# Editing a minibinder against a response regulatory domain

Our target is a response regulatory domain-containing protein from Flavobacteriaceae, and the sequence shown may be just one domain of it. The site we are looking at combines helical surface with neighbouring loops.

Here is the target: MLHKPLLIYLADDDNEDRMLFKEALDELQMDVIVQDFDNGVTLMEHLLKTDTPLPDVIYLDLNMPLMNGEECLNDIRNEPNLLDIPIIIYSTYIDETMSDTLQDKGANWYLMKPNTFGKLKKLLRKSLNYVYSGSENTASNLEFVITT

And here is the starting minibinder, 66 residues long: MEEARRRLKSFLEREGIGLSEDETDRLLAIMMELVHGNMSALRYMLDRMDKQPGMINEFLDILRAQ

This is the structural model for those sequences.
Amino acid sequence: MLHKPLLIYLADDDNEDRMLFKEALDELQMDVIVQDFDNGVTLMEHLLKTDTPLPDVIYLDLNMPLMNGEECLNDIRNEPNLLDIPIIIYSTYIDETMSDTLQDKGANWYLMKPNTFGKLKKLLRKSLNYVYSGSENTASNLEFVITT
Amino acid sequence: MEEARRRLKSFLEREGIGLSEDETDRLLAIMMELVHGNMSALRYMLDRMDKQPGMINEFLDILRAQ
């Protein structure tokens, strides 16, 4: 493989979830670099800098203080320079109405936070394979949700 | 920074939120801590708050918890 490492942005206010996310990727030995943010304001300020590289994918928690994930998604999709960045909603359970709303606003996929570390590793591998392959699923709810 | 403080005071006045000078200074410190001392991020936060005034309530909740 002659590909450069994937640059991942992770926005999540829960320190333990950020640590587990990074640990899971370390154990998968995937060629990635993770930069995390503990709120939507710091994420957006960083994304809007003109002199920093853009990520290959954003994993975006919905339930963040100050600026929630839906607000971040909206702002990202309204920025021409950020429009093409894949966004994976990485959050607890959402109902069908919220799922449809996020998909309509331009989220690419949804990954529900699992309750075991083993499942986290499987889901992250699958989601990154989507990003690495450049595959875009259709706008159907069955394809929007990433499951094992 | 004095500019951020002035912007915060103007915001509080527009929203009808009565805080003492000490409370205002403490609120600004809370905001600065949440952006890890990054002035550019603080300005972004203030810009966002101008568009969504309800955002202030999370900061007020933190202030009251102290």

The target's helices contribute Val41, Thr42, Met44, Glu45, Leu48, Glu71 and Asp75 to the site, and its loops add Asp38, Asn39, Pro65, Leu66 and Met67.

We will walk through a ranked series of variants. Each step edits the best design so far, which we call the reference, and is compared with it. All structures and outcomes are computed predictions, untested by experiment.

## R48H + Q52F

After R48H + Q52F, predicted affinity is about the same. The binder's Arg48 lies against target Met67 and forms a salt bridge with target Asp75, whereas histidine holds no lasting contact. However, the new Phe52 reaches target Met67 and Glu71, and binder Lys51 takes over the bridge. Gains may offset losses, and we keep the starting design.

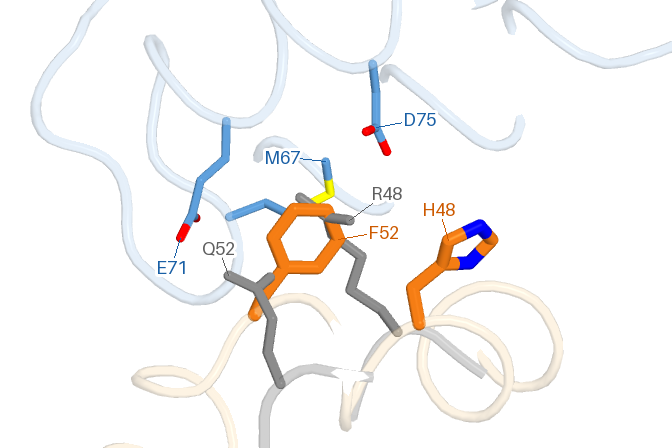
R48H + Q52F, with old side chains gray, new ones orange, and target Met67, Glu71 and Asp75 blue. Here and below, any dashes link polar atoms that lie close in one sampled model; a bond that most other predictions lack is treated as absent in the text.

## A41K + M55I

The A41K + M55I variant is predicted to engage the target far less strongly than the reference. Binder Ala41 sits against target Glu45, while binder Met55 grazes target Val41 and Leu66. The variant cannot be placed reliably, so we have no new contacts to read. Lysine may be too long for alanine's space, but this pair cannot assign blame.

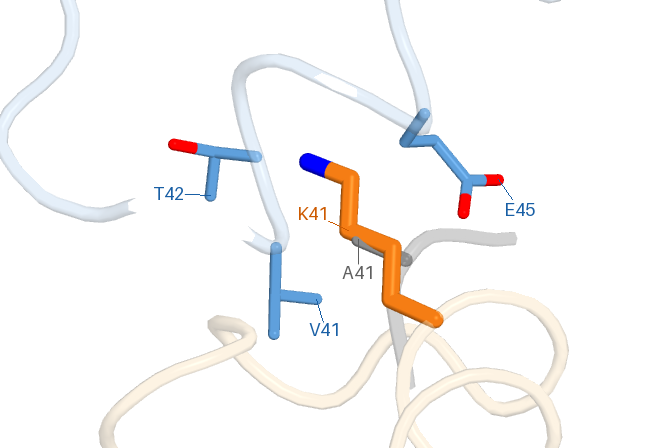
A41K beside target Val41, Thr42 and Glu45.

## E58Q

For E58Q, the predicted call is no real difference. Glutamine keeps the hydrogen bond to the backbone of target Leu66, though it stops packing against that residue. The negative charge seems dispensable here.

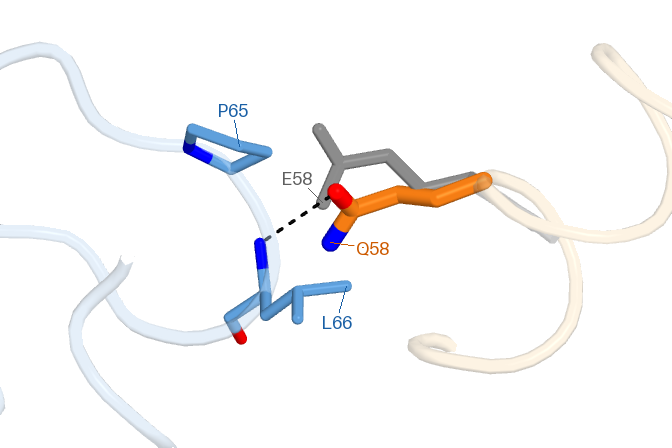
E58Q beside target Pro65 and Leu66.

## E58Y

When E58Y is applied, binding is expected to strengthen. Tyrosine gives up the backbone hydrogen bond and rests against target Pro65 as well as Leu66. An aromatic ring plausibly suits this nonpolar stretch of loop. This variant becomes the reference.

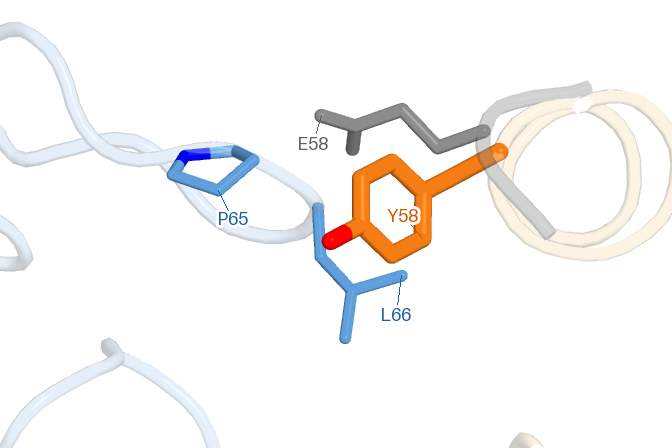
E58Y beside target Pro65 and Leu66.

## L34A + Y44Q

We flag L34A + Y44Q as far looser than the reference in the prediction. Alanine keeps the backbone hydrogen bond to target Asn39 but no longer reaches target Leu66. Binder Tyr44 covers target Val41, Met44 and Leu48 and hydrogen-bonds to target Asp75; glutamine only leans on target Glu45. Both edits remove hydrophobic packing, so either could be responsible.

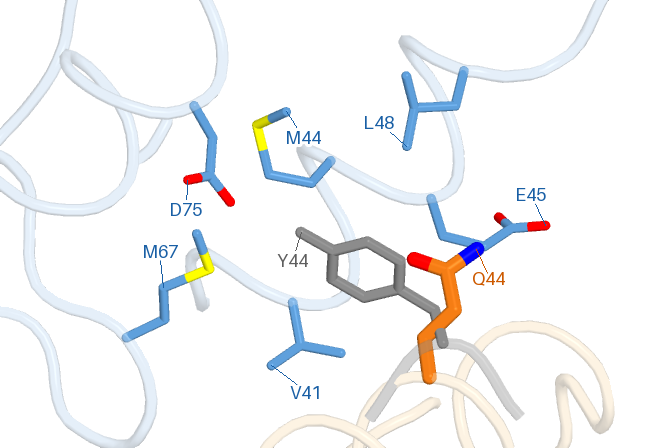
Y44Q among target Val41, Met44, Glu45, Leu48 and Asp75.

## M55I

For M55I alone, the computed verdict is detrimental. In this reference, binder Met55 packs against target Leu66. Isoleucine only brushes it, and binder Ser40 loses its hydrogen bond to target Glu45. Methionine's longer, flexible chain probably spans the gap better.

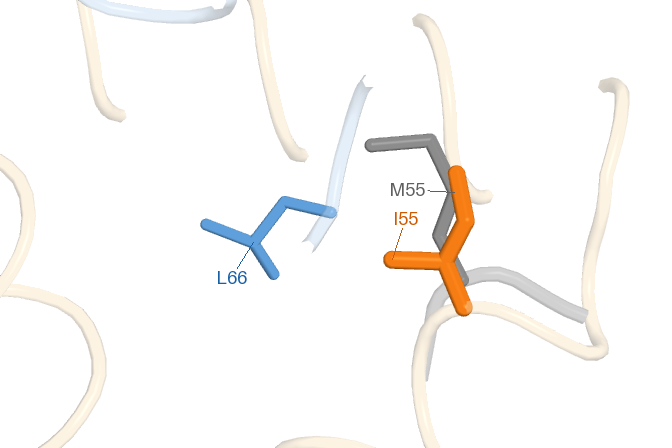
M55I beside target Leu66.

## Y44F + F59L

After Y44F + F59L, predicted affinity is higher. Without the hydroxyl, binder Phe44 cannot bond to target Asp75, but it retains target Val41, Met44 and Leu48 and adds Met67, which binder Arg48 releases. Leucine at binder position 59 still meets target Leu66. A wholly nonpolar ring may suit the helical patch, although we cannot credit either edit alone. Both are carried forward.

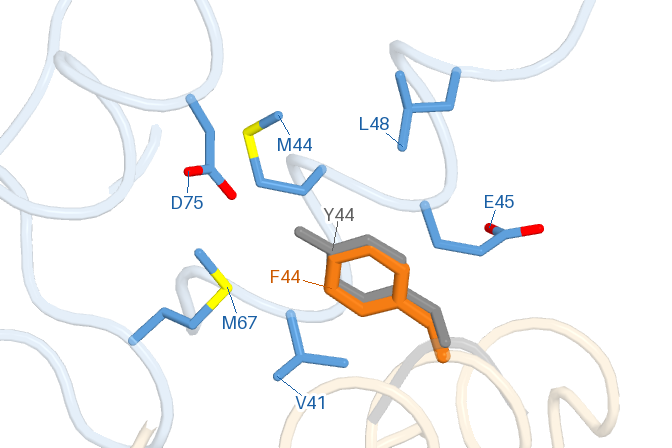
Y44F among target Val41, Met44, Leu48, Met67 and Asp75.

## H36Y + L59Y

The H36Y + L59Y variant is modelled as engaging the target much less strongly. In the reference, binder His36 touches and hydrogen-bonds to target Asp38, and binder Leu59 meets target Leu66. Either tyrosine might be too bulky, but with no trustworthy pose that remains a guess.

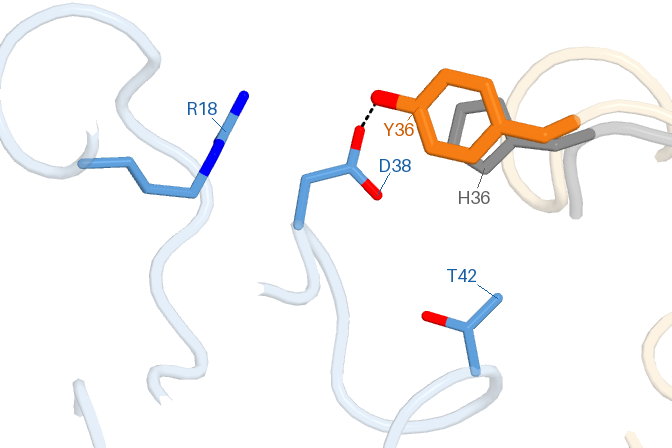
H36Y beside target Arg18, Asp38 and Thr42.

## L34F

For L34F, the computed call is essentially a tie. Phenylalanine preserves leucine's contacts with target Asn39 and Leu66 and adds Pro65, while binder Arg48 regains target Met67. Against that, binder Asn38 loses its bond to target Glu45, and binder Met45 leaves target Leu66. It looks like an even trade, and leucine stays.

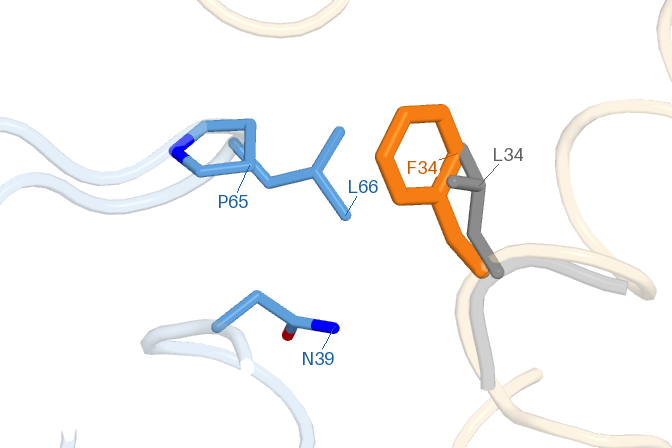
L34F beside target Asn39, Pro65 and Leu66.

## L59M

When L59M is applied, binding is expected to stay much as it is. Both side chains rest on target Leu66, and their similar size and nonpolar character probably make them interchangeable. The reference stands.

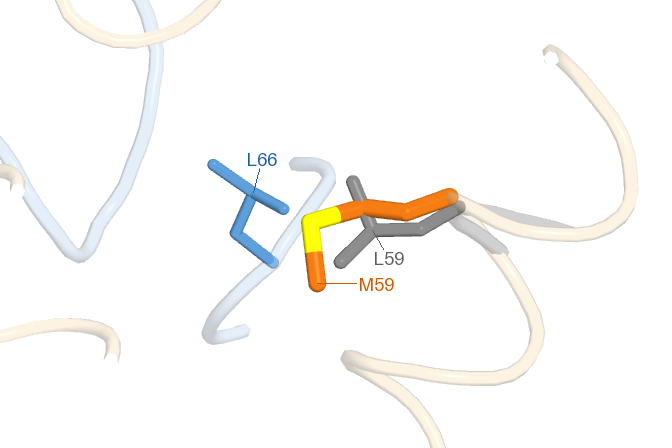
L59M beside target Leu66.

## L34F + Y58E

We flag L34F + Y58E as probably indistinguishable from the reference in predicted affinity. Both new residues contact target Pro65 and Leu66, and glutamate restores the bond to the Leu66 backbone. Target Met67 passes from binder Phe44 to Arg48, and binder Asn38 again loses target Glu45. These shifts may cancel, and neither edit is kept.

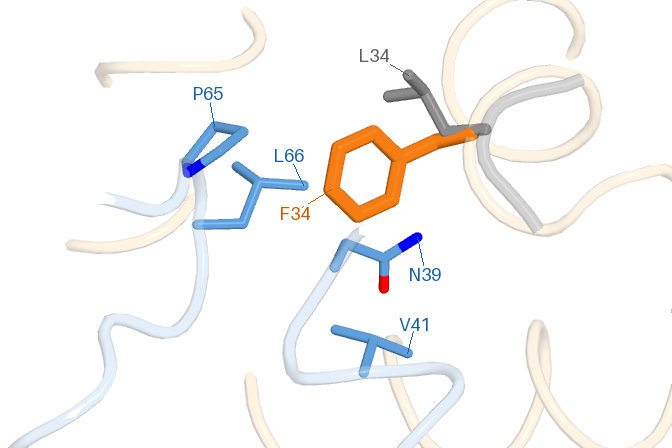
L34F beside target Asn39, Val41, Pro65 and Leu66.

## Y58E

For Y58E alone, the computed verdict is inconsequential. Why, when tyrosine wins the earlier comparison? In this background glutamate also reaches target Pro65, besides touching Leu66 and bonding to its backbone. Covering that loop may matter more than having a ring. We keep tyrosine.

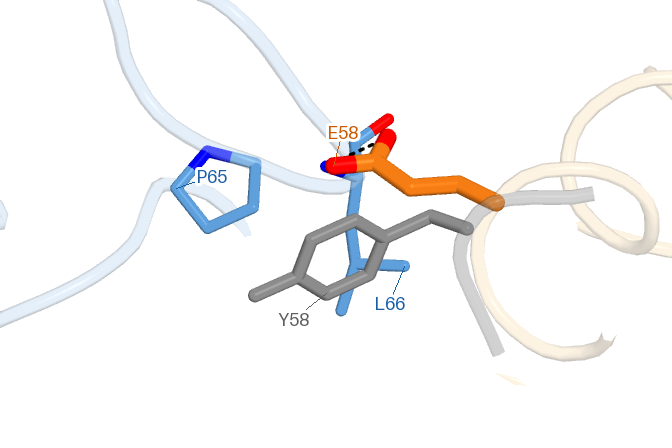
Y58E beside target Pro65 and Leu66.

## L59V

After L59V, predicted affinity is higher. Valine only skims target Leu66, where leucine packs against it, and binder Arg48 recovers target Met67. The direct contact does not explain the gain; perhaps a smaller side chain lets its neighbours settle. This is our new reference.

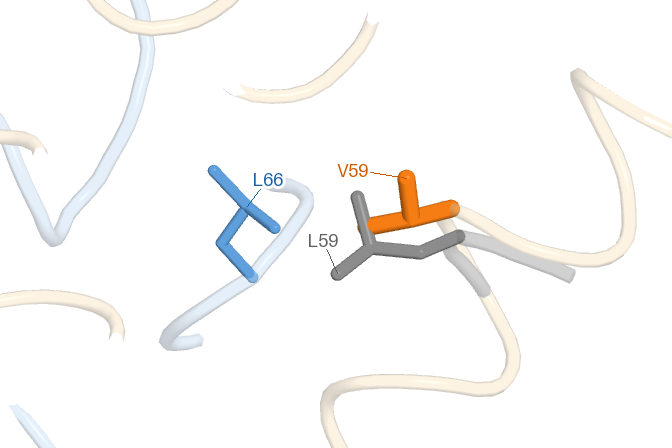
L59V beside target Leu66.

## Y58K

The Y58K variant is predicted to engage the target far more weakly. Lysine touches target Leu66 and bonds to its backbone, but leaves target Pro65 uncovered. Binder Met45 also loses target Leu66, and binder Gln52 its hydrogen bond to target Glu71. Since glutamate and glutamine are tolerated in earlier backgrounds, positive charge may be part of the problem.

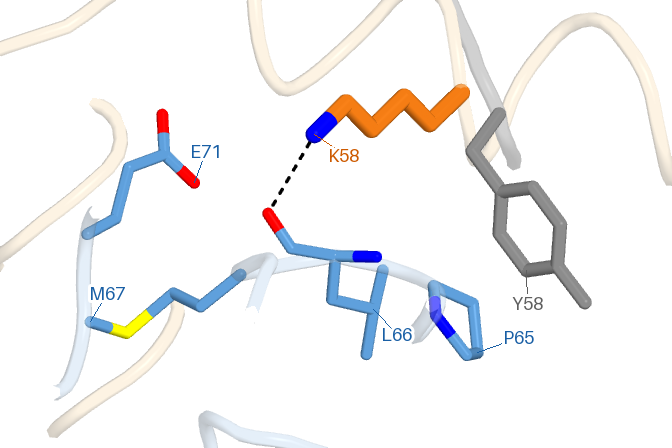
Y58K beside target Pro65, Leu66, Met67 and Glu71.

## R48W

For R48W, the predicted call is far worse. Tryptophan spreads over target Leu66, Met67 and Glu71 but forfeits the salt bridge to target Asp75. Binder Asn38 and Gln52 lose their hydrogen bonds too, and binder Met55 slips off target Leu66. Unlike in the R48H + Q52F variant, no replacement bridge appears; that and the added bulk may explain the difference.

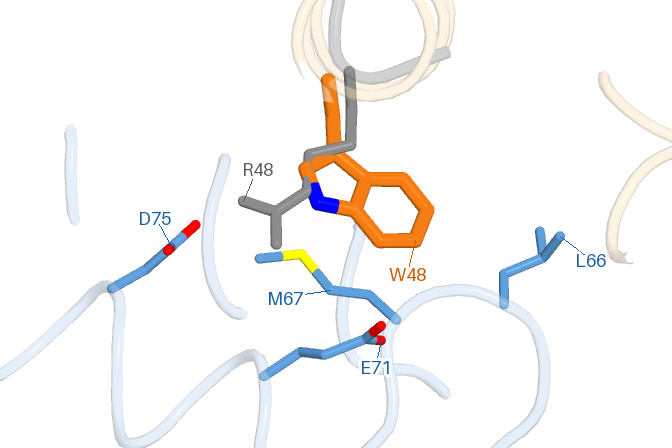
R48W among target Leu66, Met67, Glu71 and Asp75.

## N38Y + Y58W

When N38Y + Y58W is applied, binding is expected to weaken sharply. The edits replace binder Asn38, which bonds to target Glu45, and enlarge the ring over target Pro65 and Leu66. No dependable pose emerges, so contacts cannot tell us which edit does the damage.

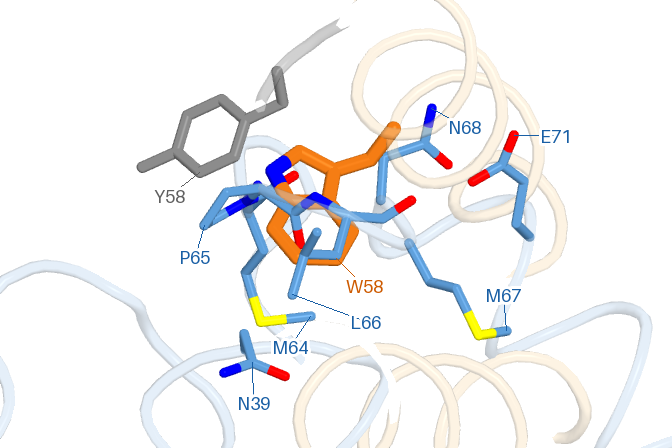
Y58W, with the variant laid onto the earlier design's pose, near target Pro65, Leu66 and Met67.

## V35N

We flag V35N as far looser in the prediction. Binder Val35 sits against target Thr42, whereas asparagine hardly reaches it. Binder Asn38 and Ser40 each lose an interaction with target Glu45, and binder Phe44 loses target Met67. A small nonpolar contact here may help seat the surrounding interface.

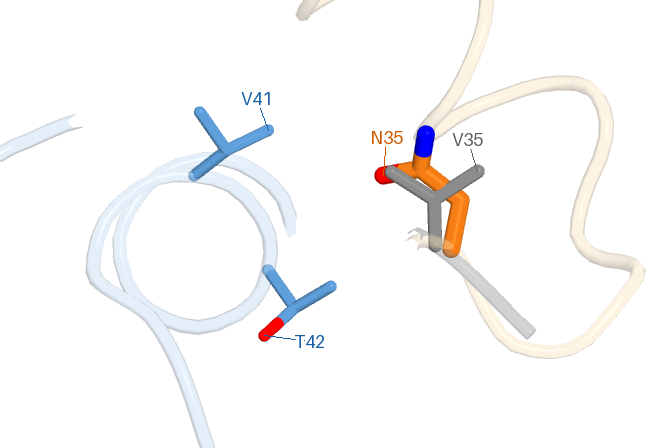
V35N beside target Val41 and Thr42.

## Q52M

For Q52M, the computed verdict is detrimental. Glutamine's hydrogen bond to target Glu71 gives way to packing against target Met67 and Glu71, while binder Arg48 loses target Met67 and binder Phe44 loses target Glu45. The polar bond seems worth more here. The earlier Q52F, tolerated alongside R48H, has no such bond to lose.

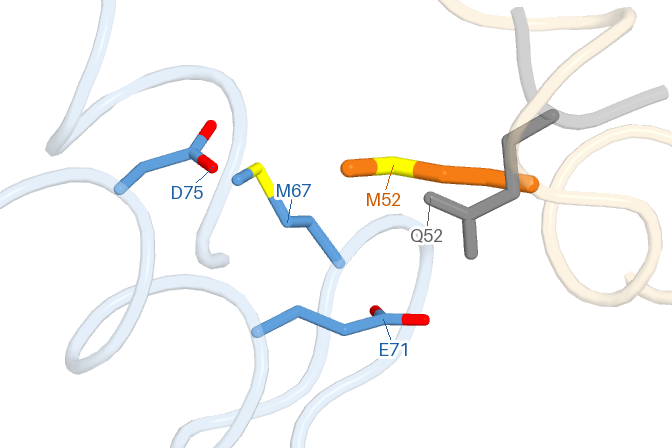
Q52M beside target Met67, Glu71 and Asp75.

## Y44F + E58Y + F59V

The best design overall is the reference established by L59V. It differs from the start by Y44F + E58Y + F59V and ranks far above it in the predictions, with a confidently modelled interface.

Here is its sequence: MEEARRRLKSFLEREGIGLSEDETDRLLAIMMELVHGNMSALRFMLDRMDKQPGMINYVLDILRAQ

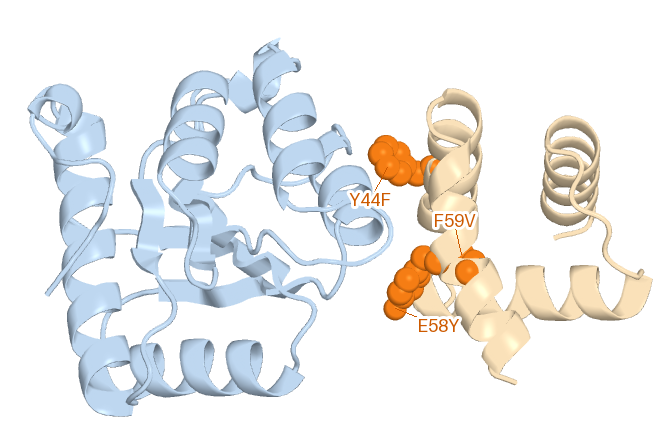
The final complex, with the target pale blue, the binder pale orange, and the side chains changed by Y44F + E58Y + F59V as orange spheres.

So what does this target want? The predictions favor a hydrophobic centre, with binder Phe44 over target Val41, Met44, Leu48 and Met67, and binder Val35 against target Thr42. They favor surrounding target Leu66 with the binder's Leu34, Met45, Met55 and Tyr58, the last also covering target Pro65, as glutamate can in some backgrounds. At binder position 59, small, nonpolar valine is preferred.

Around that centre, they favor polar partners for the target's acids: binder His36 for Asp38, Asn38 and Ser40 for Glu45, Gln52 for Glu71, and Arg48 for Asp75.

On the binder, they argue against asparagine at 35, tryptophan at 48, methionine at 52, isoleucine at 55 and lysine at 58. Alanine at 34, lysine at 41, glutamine at 44, tyrosine at 36, 38 or 59, and tryptophan at 58 are suspect too, though seen only in pairs. Above all, the predictions favor nonpolar packing that leaves the polar rim in place.